The starting design is a nanobody set against a NifU-like iron–sulfur cluster assembly protein from the Microgenomates group.

Target: MSDDLYREEILEHYKHPHNFGELSKATVTVREANASCGDLIELQLLVRSGTIVKAKFKGVGCALSLATASILTDDIQGKTVGEALRFDEQQVIALLGTEVSPMRRKCVLLPLRALDKALEKISK

Starting nanobody: QVQLQESGGGLVQAGGSLRLSCAASGTIRYVYLYGWYRQAPGKEREFVAAIFDDGYTMYADSVKGRFTISRDNAKNTVYLQMNSLKPEDTAVYYCAVIALLAGTGVFGPYWGQGTQVTVSS

Predicted complex (target, then binder):
């Protein structure tokens, strides 16, 4: 029964992604892709005084990739850059509330790679 | 509301060329991303090509060098030039769009109805 709830929540984030859109004055914009499977993401962050104030993304891809981006952008708003830099694959999987097969790992990692790239640009 | 209409599909011999078009209409102020996807019978829909609003393009490995994506922002239209076609390219081709709508915001992806491409050997 709890597995059904987690699957439904992922589908909801896919169908109605949180933070889907554009920031007019972003601190950083990055693009990442799984070229072999075609998942695409553009991530924008607005950072003020070392804190992620707003996050927006756009993308096309599988349900898991888009849902992960939606969930991740919800979670990082309000966090410091340092806190967000500590995200790893295990923490993203924990946010999803389900196990991810090795084959679907690329879908989960795409939004995380975009986040890491964005945070690196801010640290320069 | 956004509507997408693909055109330009058809039957072509291996080695031939086709040009697909997808016109976006509705309350669109701006298109951020066009994508082309395809689906062969019994297979999952797969990525073909994408073009962003700044001209950045991406291609699937299977079509790189043979297909070219382009856009005409004045017409809200994306094109896919398909050269050196192979029987493996046979599929229904769909366009996808992410757009800024008048007075509301960024929405998508919106999907077209599809156009059939058939490549005979």
């Amino acid at each position: 029964m709890s597995d059904d709830l987690y699957r439904e929540e992922i589908l909801e984030h896919y169908k109605h992604p949180h933070n889907f859109g554009e920031l007019s004055k972003a601190t950083v914009t990055v693009r990442e892709a799984n070229a072999s499977c075609g998942d695409l993401i553009e991530l924008q962050l607005l950072v003020r005084s070392g804190t992620i104030v707003k996050a927006k993304f756009k993308g096309v891809g599988c349900a898991l990739s888009l849902a992960t981006a939606s969930i991740l952008t919800d979670d990082i708003q309000g966090k410091t850059v340092g806190e967000a830099l500590r995200f790893d694959e295990q923490q993203v999987i924990a946010l999803l509330g389900t196990e991810v097969s090795p084959m679907r790992r690329k879908c989960v990692l795409l939004p995380l790679r975009a986040l890491d790239k964005a945070l690196e640009k801010i640290s320069k | 509301q956004v509507q997408l209409q693909e055109s330009g599909g058809g039957l072509v011999q291996a080695g031939g060329s086709l040009r697909l078009s997808c016109a976006a209409s509705g309350t669109i102020r701006y298109v951020y991303l066009y994508g082309w996807y395809r689906q062969a019978p019994g297979k999952e829909r797969e990525f073909v090509a994408a073009i962003f609003d700044d001209g950045y393009t991406m291609y699937a490995d299977s079509v790189k060098g043979r297909f070219t994506i382009s856009r005409d922002n004045a017409k809200n239209t994306v094109y896919l030039q398909m050269n050196s076609l192979k029987p493996e390219d046979t599929a229904v081709y769909y366009c996808a769009v992410i757009a800024l709508l008048a007075g509301t915001g960024v929405f998508g992806p919106y999907w077209g109805q599809g156009t059939q491409v058939t490549v005979s050997s």

Numbering is sequential along each chain, not by an antibody scheme. The binder lies across the target's strands: CDR2 covers target Arg31, Ala33 and Leu40, CDR1 meets Glu22 and Lys58, and CDR3 rests on Phe20 and Val60, helped by framework side chains. Every structure and outcome here is computed rather than measured.

## Variant 1

Q: Binder Leu33 grazes target Leu40 and Val60, Phe52 meets Arg31 and Leu40, Ile98 covers Phe20 and Lys58 through Val60, and Val106 meets Phe20 and Gly21. Does p.Leu33Met + p.Phe52Tyr + p.Ile98Val + p.Val106Phe make association less stable?

A: Yes, in the prediction. No reliable pose emerges, and no single replacement can be blamed.

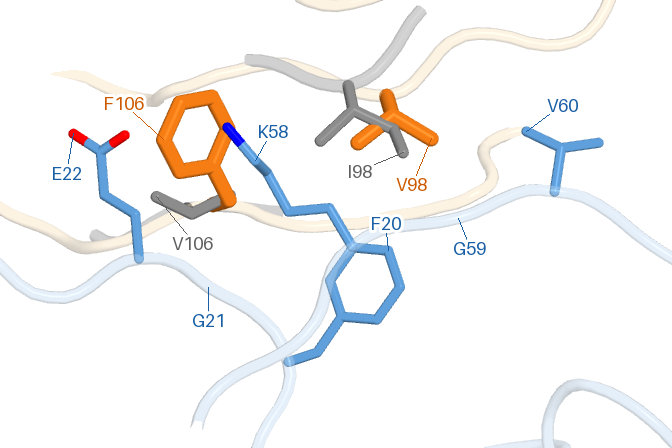
Here p.Ile98Val + p.Val106Phe appear near target Phe20, Lys58 and Val60, with old side chains gray, new ones orange and target residues blue. These views use one predicted model apiece and draw its polar contacts as dashes; the discussion ignores those that don't recur across predictions.

## Variant 2

Q: Binder Phe52 rests on target Arg31 and Leu40, while Gly108 brushes Phe20. Would p.Phe52Met + p.Gly108Ser improve the binder?

A: Probably not; it is predicted to be worse. Its placement is uncertain, and losing either the ring or glycine's flexibility might be responsible.

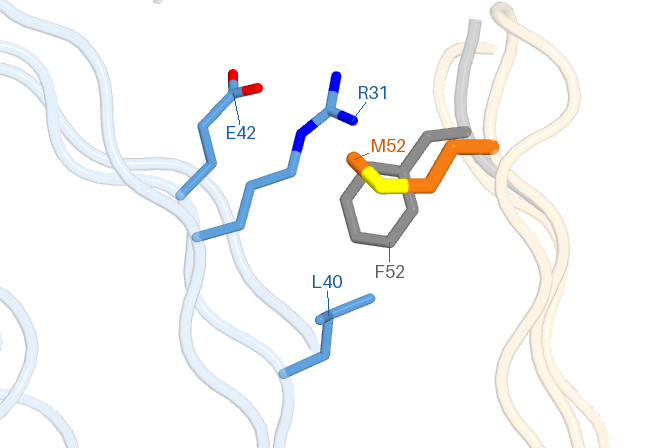
Replacement p.Phe52Met beside target Arg31, Leu40 and Glu42.

## Variant 3

Q: Binder Tyr32 contacts target Glu22 and Lys58, and Ile98 spans Phe20 and Lys58 through Val60. Any binding penalty from p.Tyr32Asp + p.Ile98Val?

A: Yes, a predicted penalty. Both side chains shrink, but without a dependable pose the cause stays open.

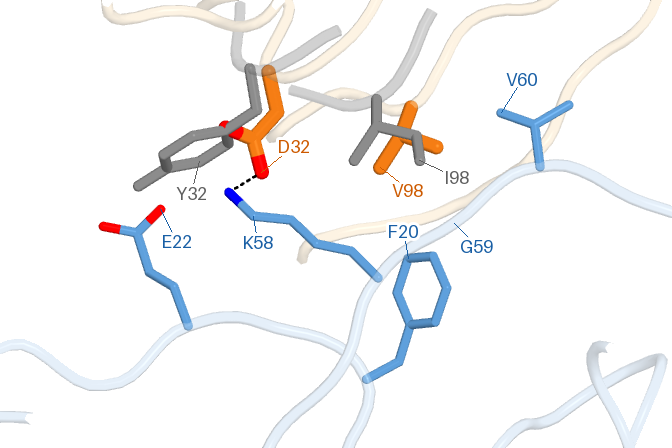
Replacements p.Tyr32Asp + p.Ile98Val near target Phe20, Glu22 and Lys58.

## Variant 4

Q: Binder Pro109 sits against target Val60. Would swapping in p.Pro109Ser be an upgrade?

A: No, a computed downgrade, with no convincing pose. Small, polar serine may neither replace proline's packing nor reach another partner.

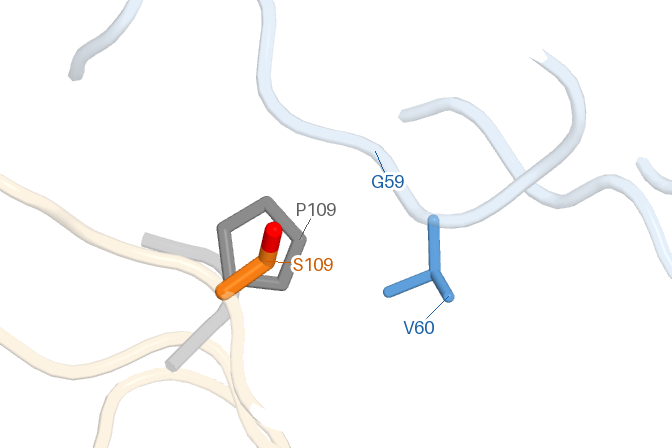
Replacement p.Pro109Ser beside target Gly59 and Val60.

## Variant 5

Q: Binder Leu33 only skims target Leu40 and Val60. Does p.Leu33Ile destabilize the association?

A: No, predicted association becomes far more stable, and this is now the current lead. Ile33 lightly touches target Leu40 and Lys58, which hardly explains the gain. Its branching near the backbone may steady the binder's local shape.

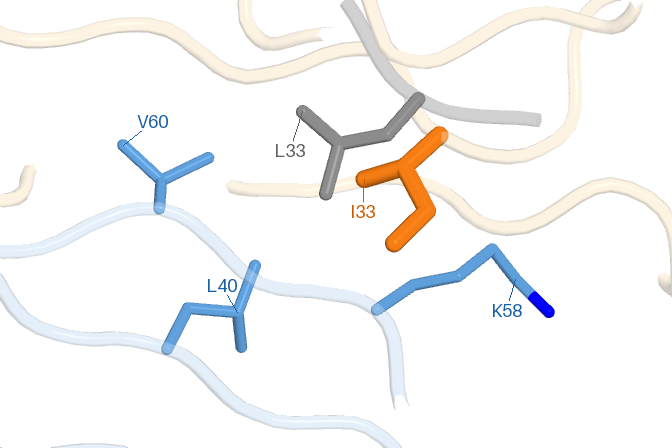
Replacement p.Leu33Ile near target Leu40, Lys58 and Val60.

## Variant 6

Q: Binder Asp53 grazes target Arg31, Asp54 forms a salt bridge with it, and Phe107 and Gly108 brush Phe20. Would p.Asp53Trp + p.Asp54Thr + p.Phe107Trp + p.Gly108Ser make a better binder?

A: Probably not; the prediction is far worse, with no trustworthy pose. Added bulk, lost charge or the missing glycine could each contribute.

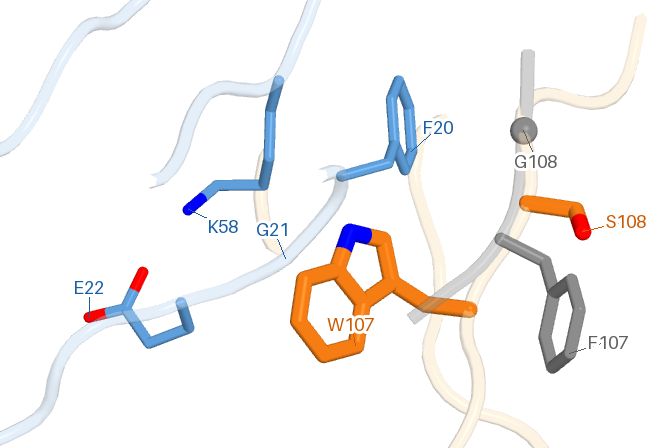
Replacements p.Phe107Trp + p.Gly108Ser, laid onto the earlier pose near target Phe20 and Lys58.

## Variant 7

Q: Binder Asp53 grazes target Arg31, Met58 meets Glu32 and Ala33, Ile98 covers Phe20 and Lys58 through Val60, and Leu100 has no steady partner. Any penalty from p.Asp53Leu + p.Met58Phe + p.Ile98Val + p.Leu100Gly?

A: None; it is a predicted bonus, and all four enter the current lead. Phe58 adds target Arg31 to its contacts, Val98 keeps Phe20 and Lys58, and Leu53 and Gly100 have no lasting partners. Binder Ile33 settles onto target Lys58 and Gly59, while Ala50 takes over Leu40 from Phe52. Better seating on the strands may explain the shared gain.

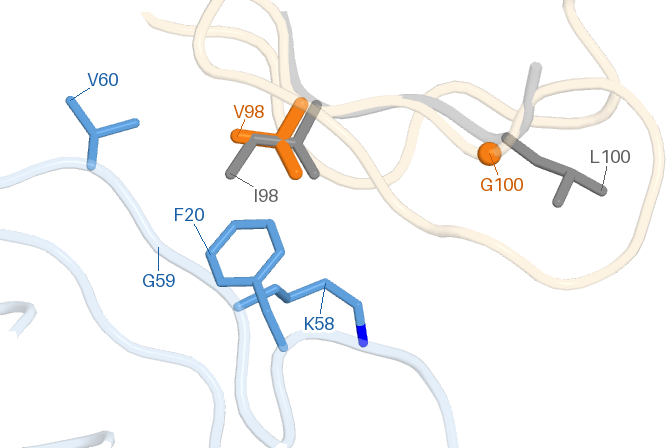
Replacements p.Ile98Val + p.Leu100Gly, with target Phe20, Lys58 and Val60.

## Variant 8

Q: Binder Phe107 makes glancing contact with target Phe20. Would p.Phe107Val be an upgrade?

A: No, more of a wash in the prediction, so the current lead stays. Valine touches just as lightly, suggesting the ring adds little.

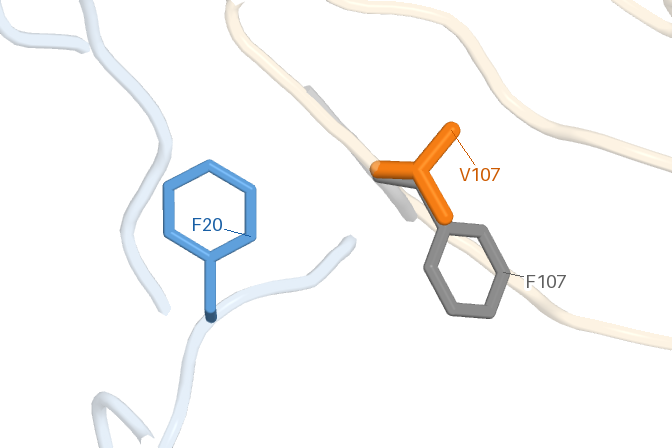
Replacement p.Phe107Val beside target Phe20.

## Variant 9

Q: Binder Val98 nestles against target Phe20 and Lys58. Does p.Val98Pro make association less stable?

A: Yes, far less stable as modelled, and the pose becomes unreliable. Proline restricts the backbone and lacks an amide hydrogen, so it may distort the base of CDR3.

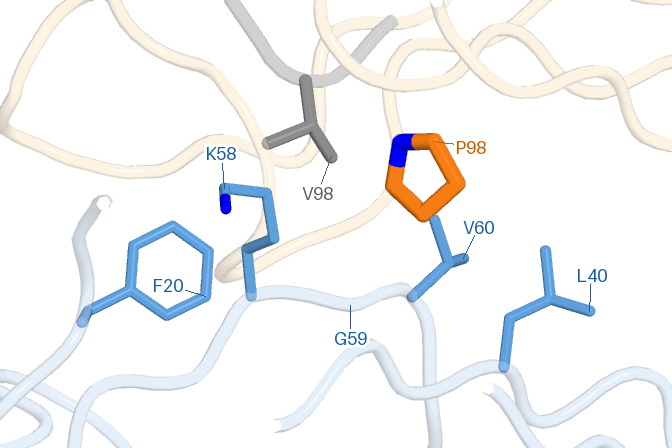
Replacement p.Val98Pro, laid onto the earlier pose near target Phe20 and Lys58.

## Variant 10

Q: Binder Tyr32 meets target Glu22 and Lys58, Asp54 and Tyr56 engage Arg31, and Pro109 touches Val60. Would p.Tyr32Asp + p.Asp54Asn + p.Tyr56Lys + p.Pro109Arg improve the binder?

A: Probably not; predicted binding looks unchanged, and the current lead stands. Asp32 forms a salt bridge with target Lys58 but sits near like-charged Glu42. Asn54 merely packs against Arg31, and Lys56 hydrogen-bonds to that arginine's backbone. Arg109 reaches target Phe20, Leu66 and the Tyr14 backbone. Binder Arg29 and Tyr30 gain target Glu22, while Ile33, Phe58 and Val106 lose contacts, so gains and losses may cancel.

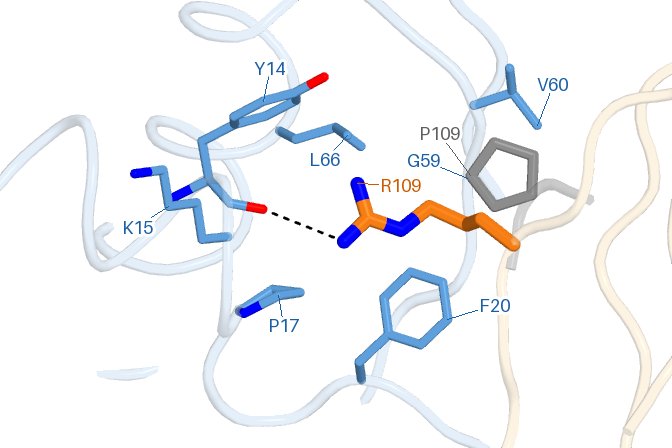
Replacement p.Pro109Arg among target Tyr14, Phe20, Val60 and Leu66.

## Variant 11

Q: Binder Gly108 just brushes target Phe20. Any penalty from p.Gly108Asp?

A: Yes, a large predicted penalty, with no credible pose. So slight a contact explains little; perhaps the loop needs a bend that glycine makes most easily.

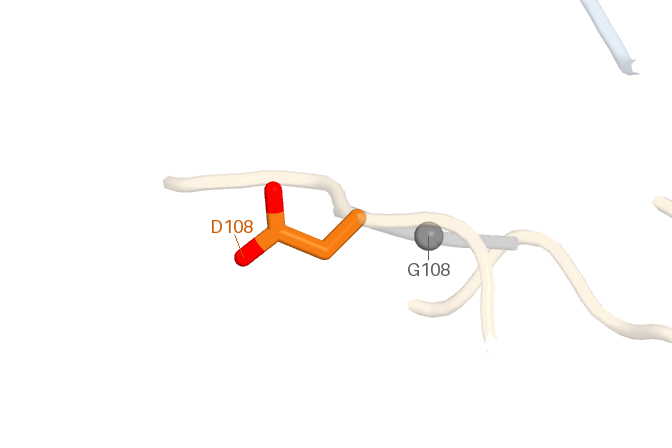
Replacement p.Gly108Asp, with no target residue close enough to draw.

## Variant 12

Q: Binder Arg29 has no steady target contact, and Tyr56 leans on target Arg31. Would p.Arg29Ser + p.Tyr56Thr be an upgrade?

A: Yes, a predicted upgrade, and both join the current lead. Ser29 has no steady partner either, and Thr56 keeps target Arg31. Binder Asp54 now also packs against Arg31, and Phe52 gains target Ile41. Smaller threonine may let CDR2 settle closer, though neither replacement is tried alone.

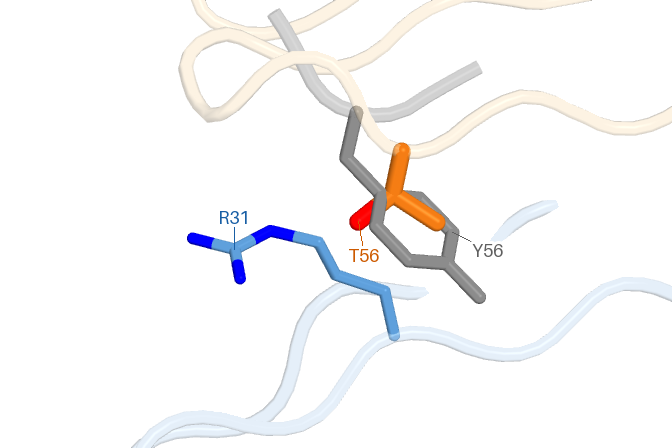
Replacement p.Tyr56Thr beside target Arg31.

## Variant 13

Q: Binder Phe58 covers target Arg31, Glu32 and Ala33. Does the reversion p.Phe58Met make association less stable?

A: Yes, computed stability falls. Methionine keeps those partners, binder Phe52 regains target Leu40, and Thr56 hydrogen-bonds to Arg31. However, binder Phe47 loses target Gly38 and Leu40, and Ile33 loses Gly59. The rigid ring probably helps seat the surrounding interface.

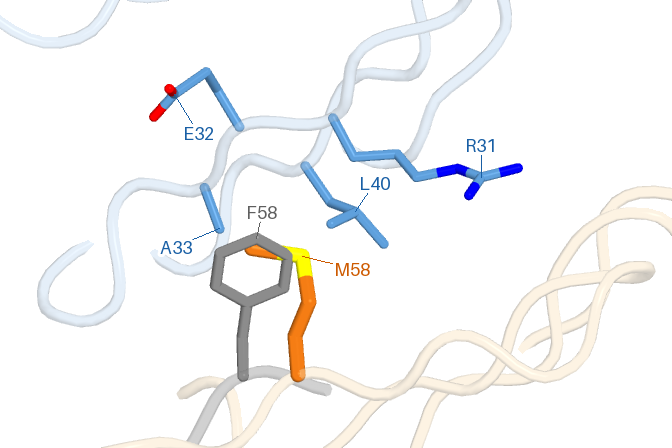
Replacement p.Phe58Met near target Arg31, Glu32, Ala33 and Leu40.

## Variant 14

Q: Binder Val106 lies against target Phe20, Gly21 and Lys58. Would p.Val106Glu make the binder better?

A: Probably not; it looks far worse in the prediction, with no settled pose. A carboxylate likely suits Phe20's ring poorly and may be repelled by target Glu22.

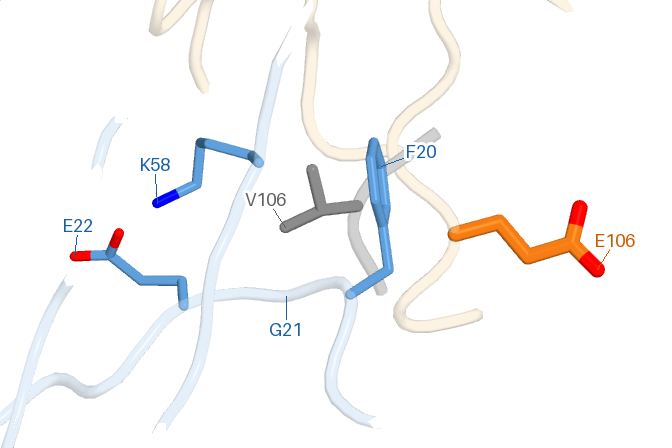
Replacement p.Val106Glu, laid onto the earlier pose near target Phe20, Glu22 and Lys58.

## Variant 15

Q: Binder Tyr59 grazes target Ala35. Any penalty from p.Tyr59Arg?

A: None is predicted, and no bonus either, so the current lead remains. Arginine also grazes Ala35, suggesting a tolerant position at the rim.

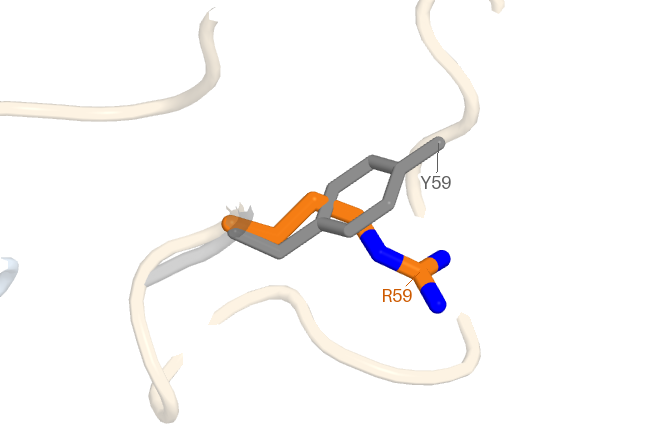
Replacement p.Tyr59Arg, with no target residue near enough to show.

## Variant 16

Q: Binder Tyr32 rests on target Glu22 and Lys58, and Gly108 skims Phe20. Would p.Tyr32Trp + p.Gly108Lys be an upgrade?

A: No, a large predicted downgrade. Trp32 keeps target Lys58 and hydrogen-bonds to Glu42, while Lys108 finds no steady partner. Binder Tyr30 and Phe107 gain contacts, but Val106 loses target Phe20 and Gly21, and Ile33 loses Gly59. A reshaped CDR3 would fit the other Gly108 results, though tryptophan may contribute.

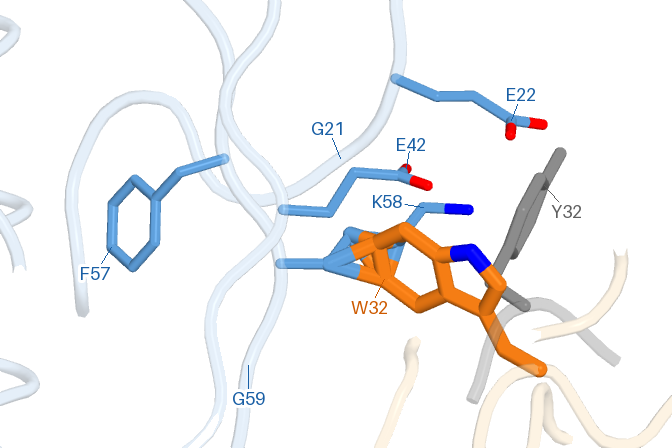
Replacement p.Tyr32Trp near target Glu22, Glu42 and Lys58.

## What this target wants

The best design is variant 12, with a confidently modelled interface and far better predicted binding than the start. It carries p.Arg29Ser + p.Leu33Ile + p.Asp53Leu + p.Tyr56Thr + p.Met58Phe + p.Ile98Val + p.Leu100Gly.

Final nanobody: QVQLQESGGGLVQAGGSLRLSCAASGTISYVYIYGWYRQAPGKEREFVAAIFLDGTTFYADSVKGRFTISRDNAKNTVYLQMNSLKPEDTAVYYCAVVAGLAGTGVFGPYWGQGTQVTVSS

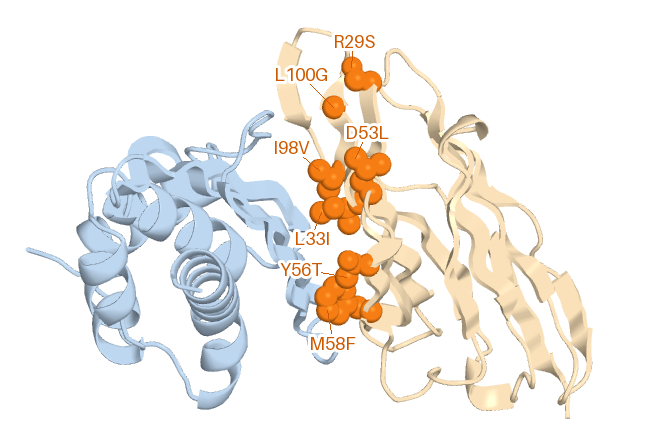
The final complex, with the target pale blue, the binder pale orange and changed side chains as orange spheres.

The predictions favor compact, branched hydrophobic residues at binder positions 33, 98 and 106, covering target Phe20, Gly21, Lys58 and Gly59, with Tyr32 alongside. Around target Arg31, they favor a ring at binder position 58, accompanied by Phe52, Thr56 and the Asp54 salt bridge. Binder Tyr37, Phe47, Ala50, Pro109 and Trp111 complete the packing over target Gly38, Leu40 and Val60.

The clearest individual preferences are Ile33 over leucine and Phe58 over methionine, while binder positions 59 and 107 tolerate the changes tried. The predictions disfavor proline at 98, glutamate at 106 and serine at 109, and every variant that gives up Gly108 fares worse.